Scientist: The target is a DUF86 domain-containing protein from Actinomycetota: MTRDDQQRLLDILECVNDLAQISKLTLNDFLSNKIAQRAAERLLEIIGEAANSLGEEFKARHGGVEWRQLIALRHLLAHHYHRVDPQQIWIVITAQIPELVYSLGSDVR

The starting design is an 88-residue minibinder: SMNDEEIIKEIEKEIEELVPSMPKDLAILLERAHEELKKAKTAEEKKRAISKMMTILKVVKNFFAPPPKVKKIIEKILKLLEEMDALL

The two are predicted to dock like this:
Amino acid sequence: MTRDDQQRLLDILECVNDLAQISKLTLNDFLSNKIAQRAAERLLEIIGEAANSLGEEFKARHGGVEWRQLIALRHLLAHHYHRVDPQQIWIVITAQIPELVYSLGSDVR
Amino acid sequence: SMNDEEIIKEIEKEIEELVPSMPKDLAILLERAHEELKKAKTAEEKKRAISKMMTILKVVKNFFAPPPKVKKIIEKILKLLEEMDALL
């Protein structure tokens, strides 16, 4: 794992911790909280940017992570002149992000 | 009433016990952040290294269901890091 990969992974983990705080809301609170929605979108964009910058060897070691989906979501969020559905963002931060973290640890079993 | 050097040595002891139970790449990140803490000369360098270590440990604790023994080790390291951070 290169020094660049290490920094990108740290960026992802920091965002994951921040998204975990947002996930403490209820769905209804999240849907009515535009500040939380903007924060979640930006955090997911940062995760996707870091994922795009990770080396191919690193991503191959963590093949259980859906890297292409994270990178594609970053592209959508970075270029959205129309807002992404906040219900979809909620599913990402409450289901897909915990799955990402779990998959990052699968090689140590 | 431990000083910084005593806290860092205690953290190192706990990390050595924790590492076999961590995801490999997260253990690498944690060990590098700990080396940064040991080499840190300014409060800002120490705070940055502590922040990295806490980020990694919180992910392990919160997103995995670590066995109670491993969870206690993580919580002990987090407490020591918080104590050091408070002195800066």

How does it sit on the target?

Colleague: Its second and third helices cover a largely hydrophobic, helical surface. Binder Leu26, Leu29, Thr55, Ile56 and Val59 gather around target Leu9, Leu10 and Leu13, while binder Phe63 and Phe64 lie against target Val101. Binder Asp25 adds a salt bridge to target Arg61. These structures, and all the effects on binding, are computed rather than measured.

Scientist: What does p.Ile56Val do in the binder's third helix?

Colleague: It is predicted to bind more tightly and becomes the working design. Isoleucine rests against target Leu10, whereas valine, a carbon shorter, only grazes Leu10 and Leu13. Less bulk may let the helix settle better, though the contacts alone don't explain the gain.

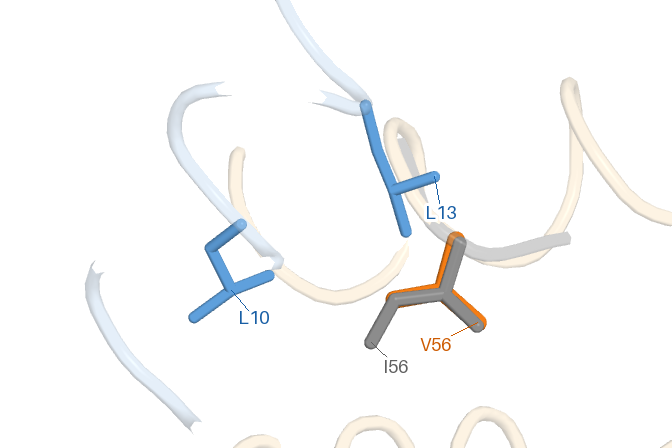
The binder's p.Ile56Val, with the old side chain gray, the new one orange, and target Leu10 and Leu13 blue. Here and below, any dashes link polar atoms that lie close in one sampled model; the description keeps to bonds found in a majority of the models.

Scientist: And p.Val56Met with p.Phe63Trp, both in that helix?

Colleague: The pair is predicted to bind more weakly and is dropped. Methionine presses on target Leu10 and Leu13, and tryptophan keeps phenylalanine's partners while adding a backbone hydrogen bond to target Tyr102. Binder Asn62 gains a hydrogen bond too, but Asp25, Ile28 and Leu29 lose contacts, so the combined bulk may displace the second helix.

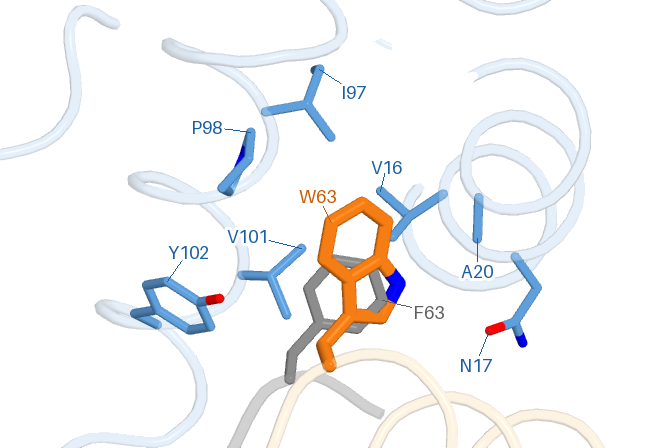
The p.Phe63Trp substitution beside target Val16, Ala20, Pro98, Val101 and Tyr102.

Scientist: What about p.Leu29Gln in the second helix?

Colleague: That mutant is predicted to bind far more weakly, so leucine stays. Leucine nestles against target Gln6, Leu9 and Leu10; with glutamine, no reliable binding arrangement emerges. A polar amide probably suits that greasy patch poorly.

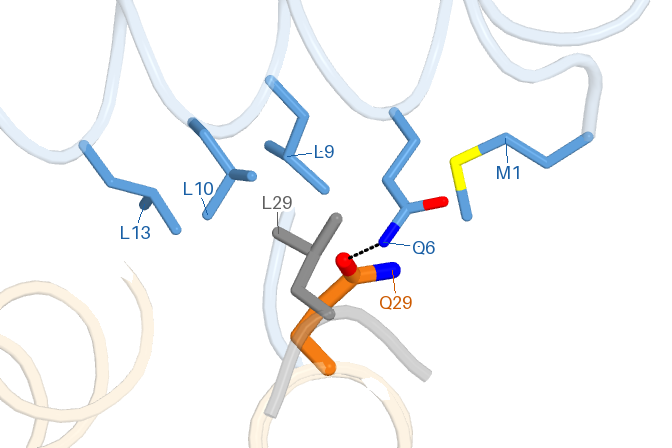
The p.Leu29Gln substitution with target Gln6, Leu9 and Leu10.

Scientist: A turn along, how does p.Arg32Lys fare?

Colleague: Predicted binding is about the same, and arginine is retained. Lysine avoids arginine's close approach to the like-charged target Arg3, without evident benefit. Both hydrogen-bond to target Gln6, which may make them interchangeable.

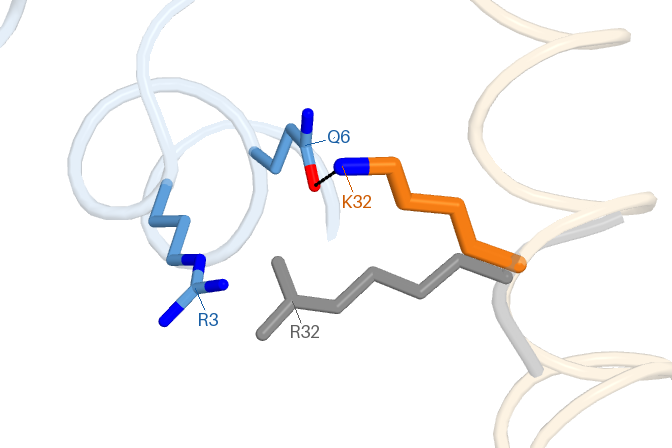
The p.Arg32Lys substitution near target Arg3 and Gln6.

Scientist: And p.Ile28Leu, also in the second helix?

Colleague: It is expected to bind about equally well, so Ile28 remains. Either isomer leans on target Met1, suggesting that this contact is indifferent to where the side chain branches.

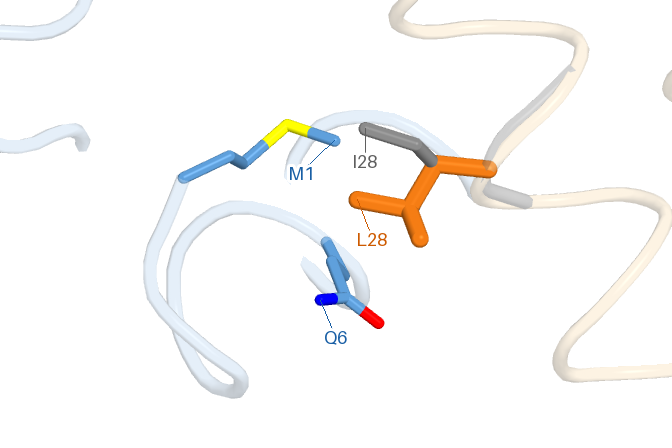
The p.Ile28Leu substitution beside target Met1 and Gln6.

Scientist: What happens with p.Val59Met plus p.Phe63Val in the third helix?

Colleague: Together they are predicted to bind more weakly, and neither is kept. Methionine extends position 59's reach from target Leu13 to Val16 and Val101. Valine at 63 holds only target Val101, giving up Val16, Ala20 and Pro98. The longer neighbor may not make up for that retreat, but their effects aren't separated.

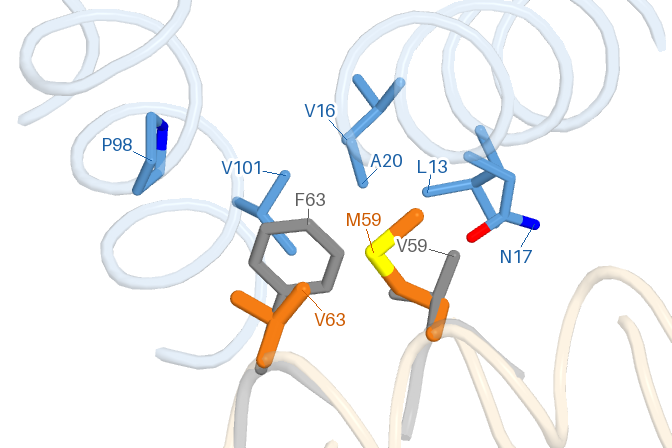
The p.Val59Met and p.Phe63Val substitutions among target Leu13, Val16, Ala20, Pro98 and Val101.

Scientist: Back in the second helix, what about p.Leu29Glu?

Colleague: Far weaker binding is predicted, and the working design keeps Leu29. The binder can no longer be placed with confidence. Glutamate would bring a charge to target Leu9 and Leu10, so, as with glutamine, the likely cost is burying a polar group where leucine fits.

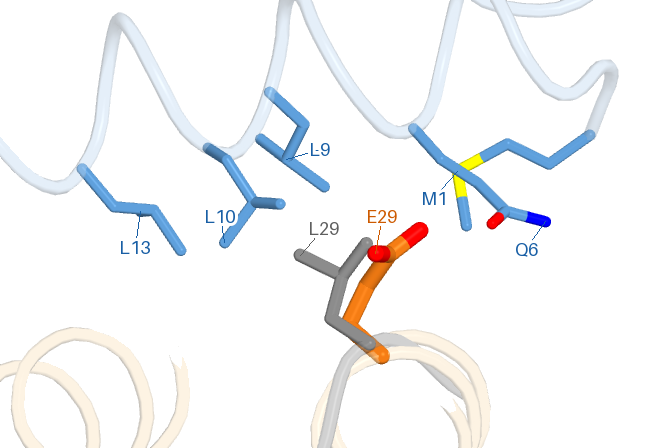
The p.Leu29Glu mutant laid onto the earlier design's pose, with target Gln6, Leu9 and Leu10.

Scientist: How about p.Phe64Ile, in the loop after the third helix?

Colleague: This one is predicted to bind more tightly and is carried forward. The ring spans target Val101, Tyr102 and Gly105, while isoleucine meets only Gly105. Losing contacts doesn't explain an improvement; perhaps the loop accommodates a smaller side chain more easily.

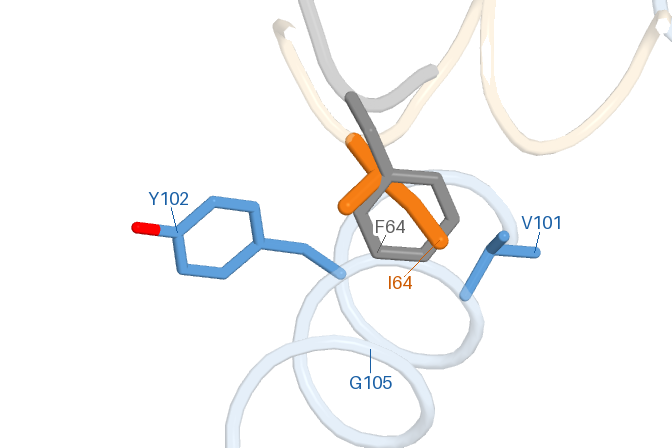
The p.Phe64Ile substitution beside target Val101, Tyr102 and Gly105.

Scientist: What does p.Ile7Tyr do in the first helix?

Colleague: It leaves predicted binding essentially unchanged and isn't adopted. Neither residue makes lasting contact with the target. Elsewhere, target Leu10 trades binder Leu29 for Thr55, with no apparent net effect.

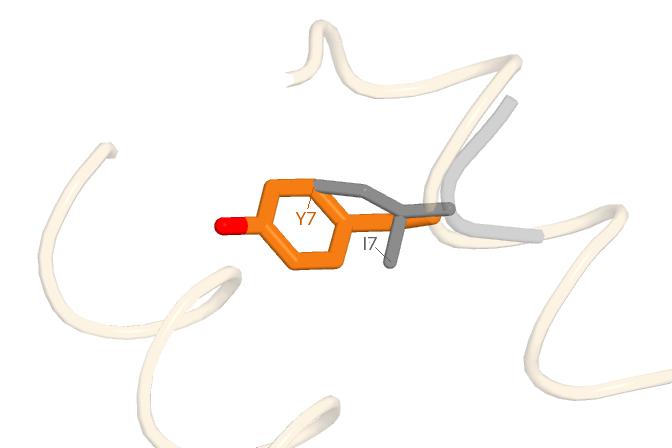
The p.Ile7Tyr substitution, with no target residue near enough to draw.

Scientist: And p.Ile64Leu in the loop?

Colleague: Tighter binding is predicted, so Leu64 joins the working design. It keeps the contact with target Gly105 and recovers Val101. Leucine is isoleucine's size but branches farther from the backbone, so shape probably makes the difference.

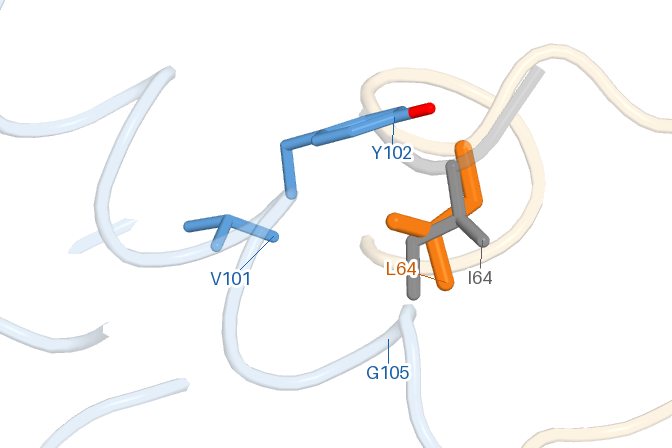
The p.Ile64Leu substitution with target Val101, Tyr102 and Gly105.

Scientist: Next door, what comes of p.Phe63Met?

Colleague: The mutant is predicted to bind more tightly, and methionine is kept. It stays against target Val16 and Val101 but releases Ala20 and Pro98, while binder Lys24 gains a backbone-to-backbone hydrogen bond with target Asp107. A flexible chain may allow better overall seating than the rigid ring.

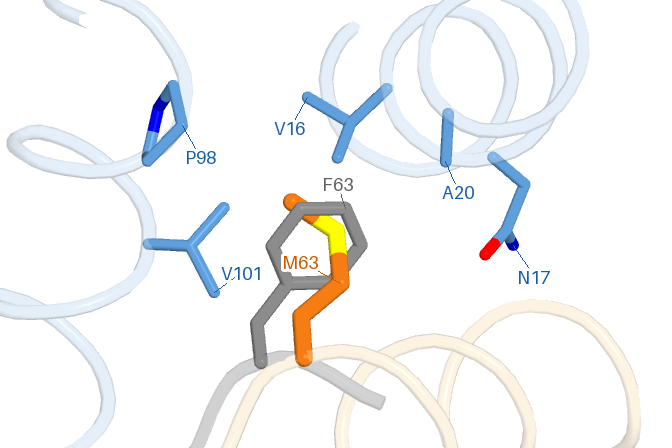
The p.Phe63Met substitution among target Val16, Ala20, Pro98 and Val101.

Scientist: Suppose p.Lys24Tyr, in the second helix, comes with p.Met63Phe?

Colleague: That combination is predicted to bind more weakly and is set aside. Tyrosine retains a backbone hydrogen bond to target Asp107 but loses lysine's packing against Asp107 and Arg109. Phenylalanine regains target Ala20 and Pro98, yet it reverses a favorable substitution, so tyrosine's own effect is unclear.

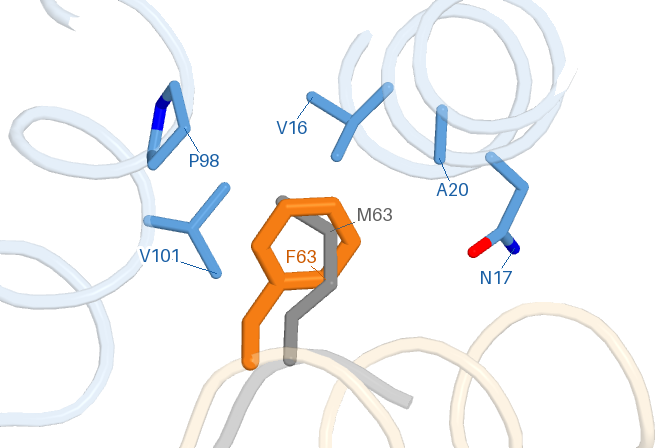
The p.Met63Phe substitution beside target Val16, Ala20, Pro98 and Val101.

Scientist: What about p.Leu26Phe in the second helix with p.Lys58Asn in the third?

Colleague: With both, the binder is predicted to bind more tightly, and both enter the working design. Leucine only brushes target Leu13, whereas phenylalanine lies against Leu9, Leu13 and Leu104. Binder Met63 also reaches target Pro98. Position 58 skims target Asn17 either way, so the ring filling hydrophobic space is a plausible cause, though no mutant isolates it.

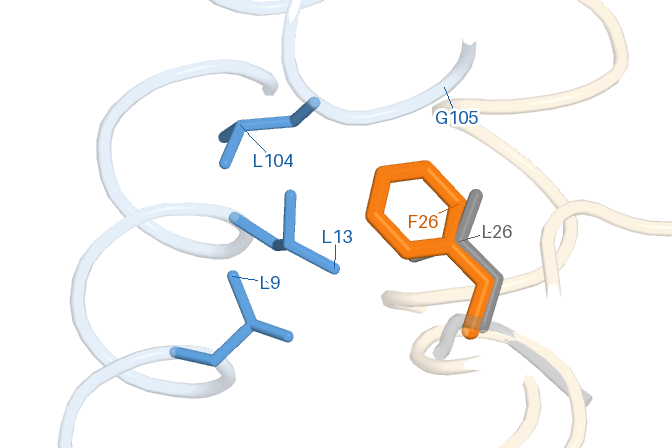
The p.Leu26Phe substitution with target Leu9, Leu13 and Leu104.

Scientist: How does p.Met63Gln compare?

Colleague: Its predicted binding is much the same, so methionine stays. Glutamine still meets target Val16 and Val101, though not Pro98, and binder Pro23 and Arg32 shed some packing. An unbranched, flexible shape may matter more here than being strictly nonpolar.

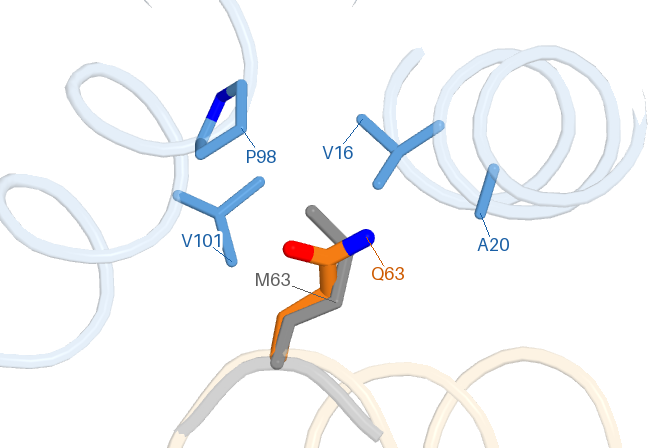
The p.Met63Gln substitution near target Val16, Pro98 and Val101.

Scientist: And p.Thr55Met in the third helix?

Colleague: It is predicted to bind more weakly, leaving threonine in place. Methionine preserves the contacts with target Leu13 and Glu14 and the backbone hydrogen bond to Asn17. It also reaches target Leu10, but binder Lys52 loses that contact, suggesting that the longer chain crowds its neighbor.

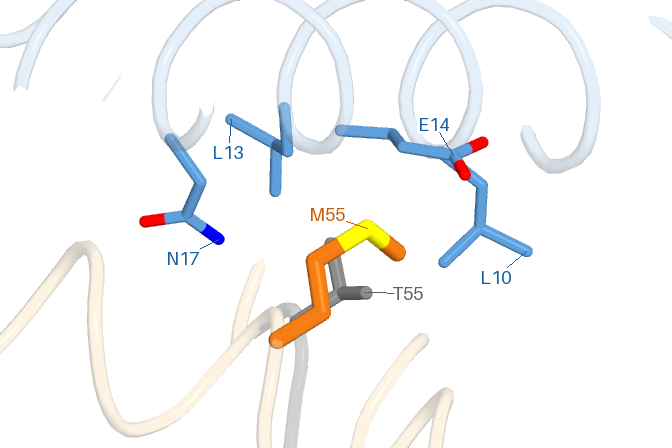
The p.Thr55Met substitution beside target Leu10, Leu13, Glu14 and Asn17.

Scientist: What follows from p.Phe26Trp with p.Arg32Asp in the second helix?

Colleague: This mutant is predicted to bind far more weakly and is discarded. Tryptophan keeps target Leu13 and Leu104 but exchanges Leu9 for Gly105. Aspartate forms a salt bridge with target Arg3 and still hydrogen-bonds to Gln6, though arginine's packing is gone. An oversized ring or that lost packing could be responsible; the contacts don't account for so large a drop.

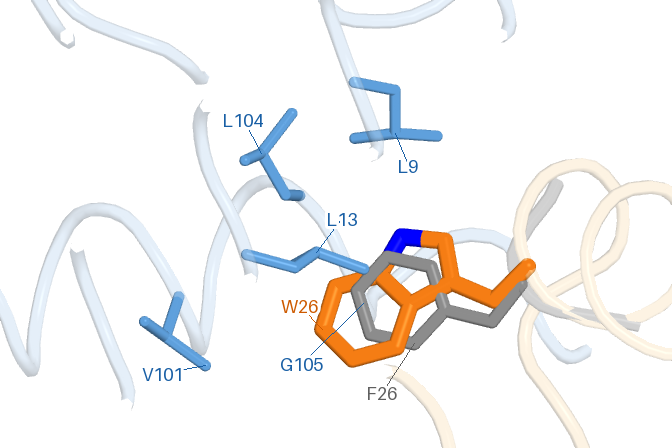
The p.Phe26Trp substitution among target Leu9, Leu13, Leu104 and Gly105.

Scientist: And p.Asp25Gly, near that helix's start?

Colleague: Weaker binding is predicted, so aspartate remains. Glycine loses the salt bridge to target Arg61 and the hydrogen bond to His62, and scarcely reaches Met1. Those losses apparently outweigh relief from the like charge of target Asp107. Glycine may also loosen the helix.

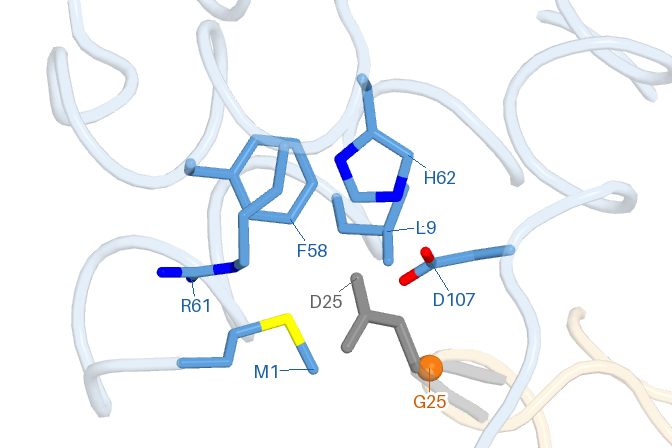
The p.Asp25Gly substitution with target Met1, Arg61, His62 and Asp107.

Scientist: Which design comes out best overall?

Colleague: The one carrying p.Leu26Phe, p.Ile56Val, p.Lys58Asn, p.Phe63Met and p.Phe64Leu. It is predicted to bind far more tightly than the start, with a confidently modelled interface. Its sequence is: SMNDEEIIKEIEKEIEELVPSMPKDFAILLERAHEELKKAKTAEEKKRAISKMMTVLNVVKNMLAPPPKVKKIIEKILKLLEEMDALL

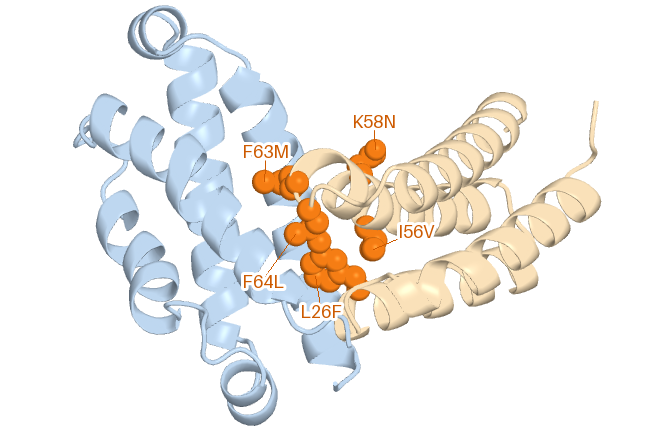
The whole final complex, with the target pale blue, the binder pale orange, and side chains that differ from the start as orange spheres.

Scientist: So what does this target want from a binder?

Colleague: The predictions favor a fitted hydrophobic center over target Leu9, Leu10 and Leu13. That means binder Leu29, probably Phe26, and compact residues opposite them: Thr55, Val56 and Val59. Toward target Val16 and Val101, they favor flexible methionine or glutamine at binder position 63, followed by leucine at 64. At the polar edge, binder Asp25 pairs with target Arg61 and His62, and either arginine or lysine at binder position 32 serves target Gln6.

Above all, they disfavor polar or charged replacements for binder Leu29, and they also count against glycine at 25 and methionine at 55. Tryptophan at 26 or 63, methionine at 56 or 59, valine at 63 and aspartate at 32 are suspect, though each appears only alongside another substitution. On this surface, extra bulk that adds a local contact can cost others elsewhere.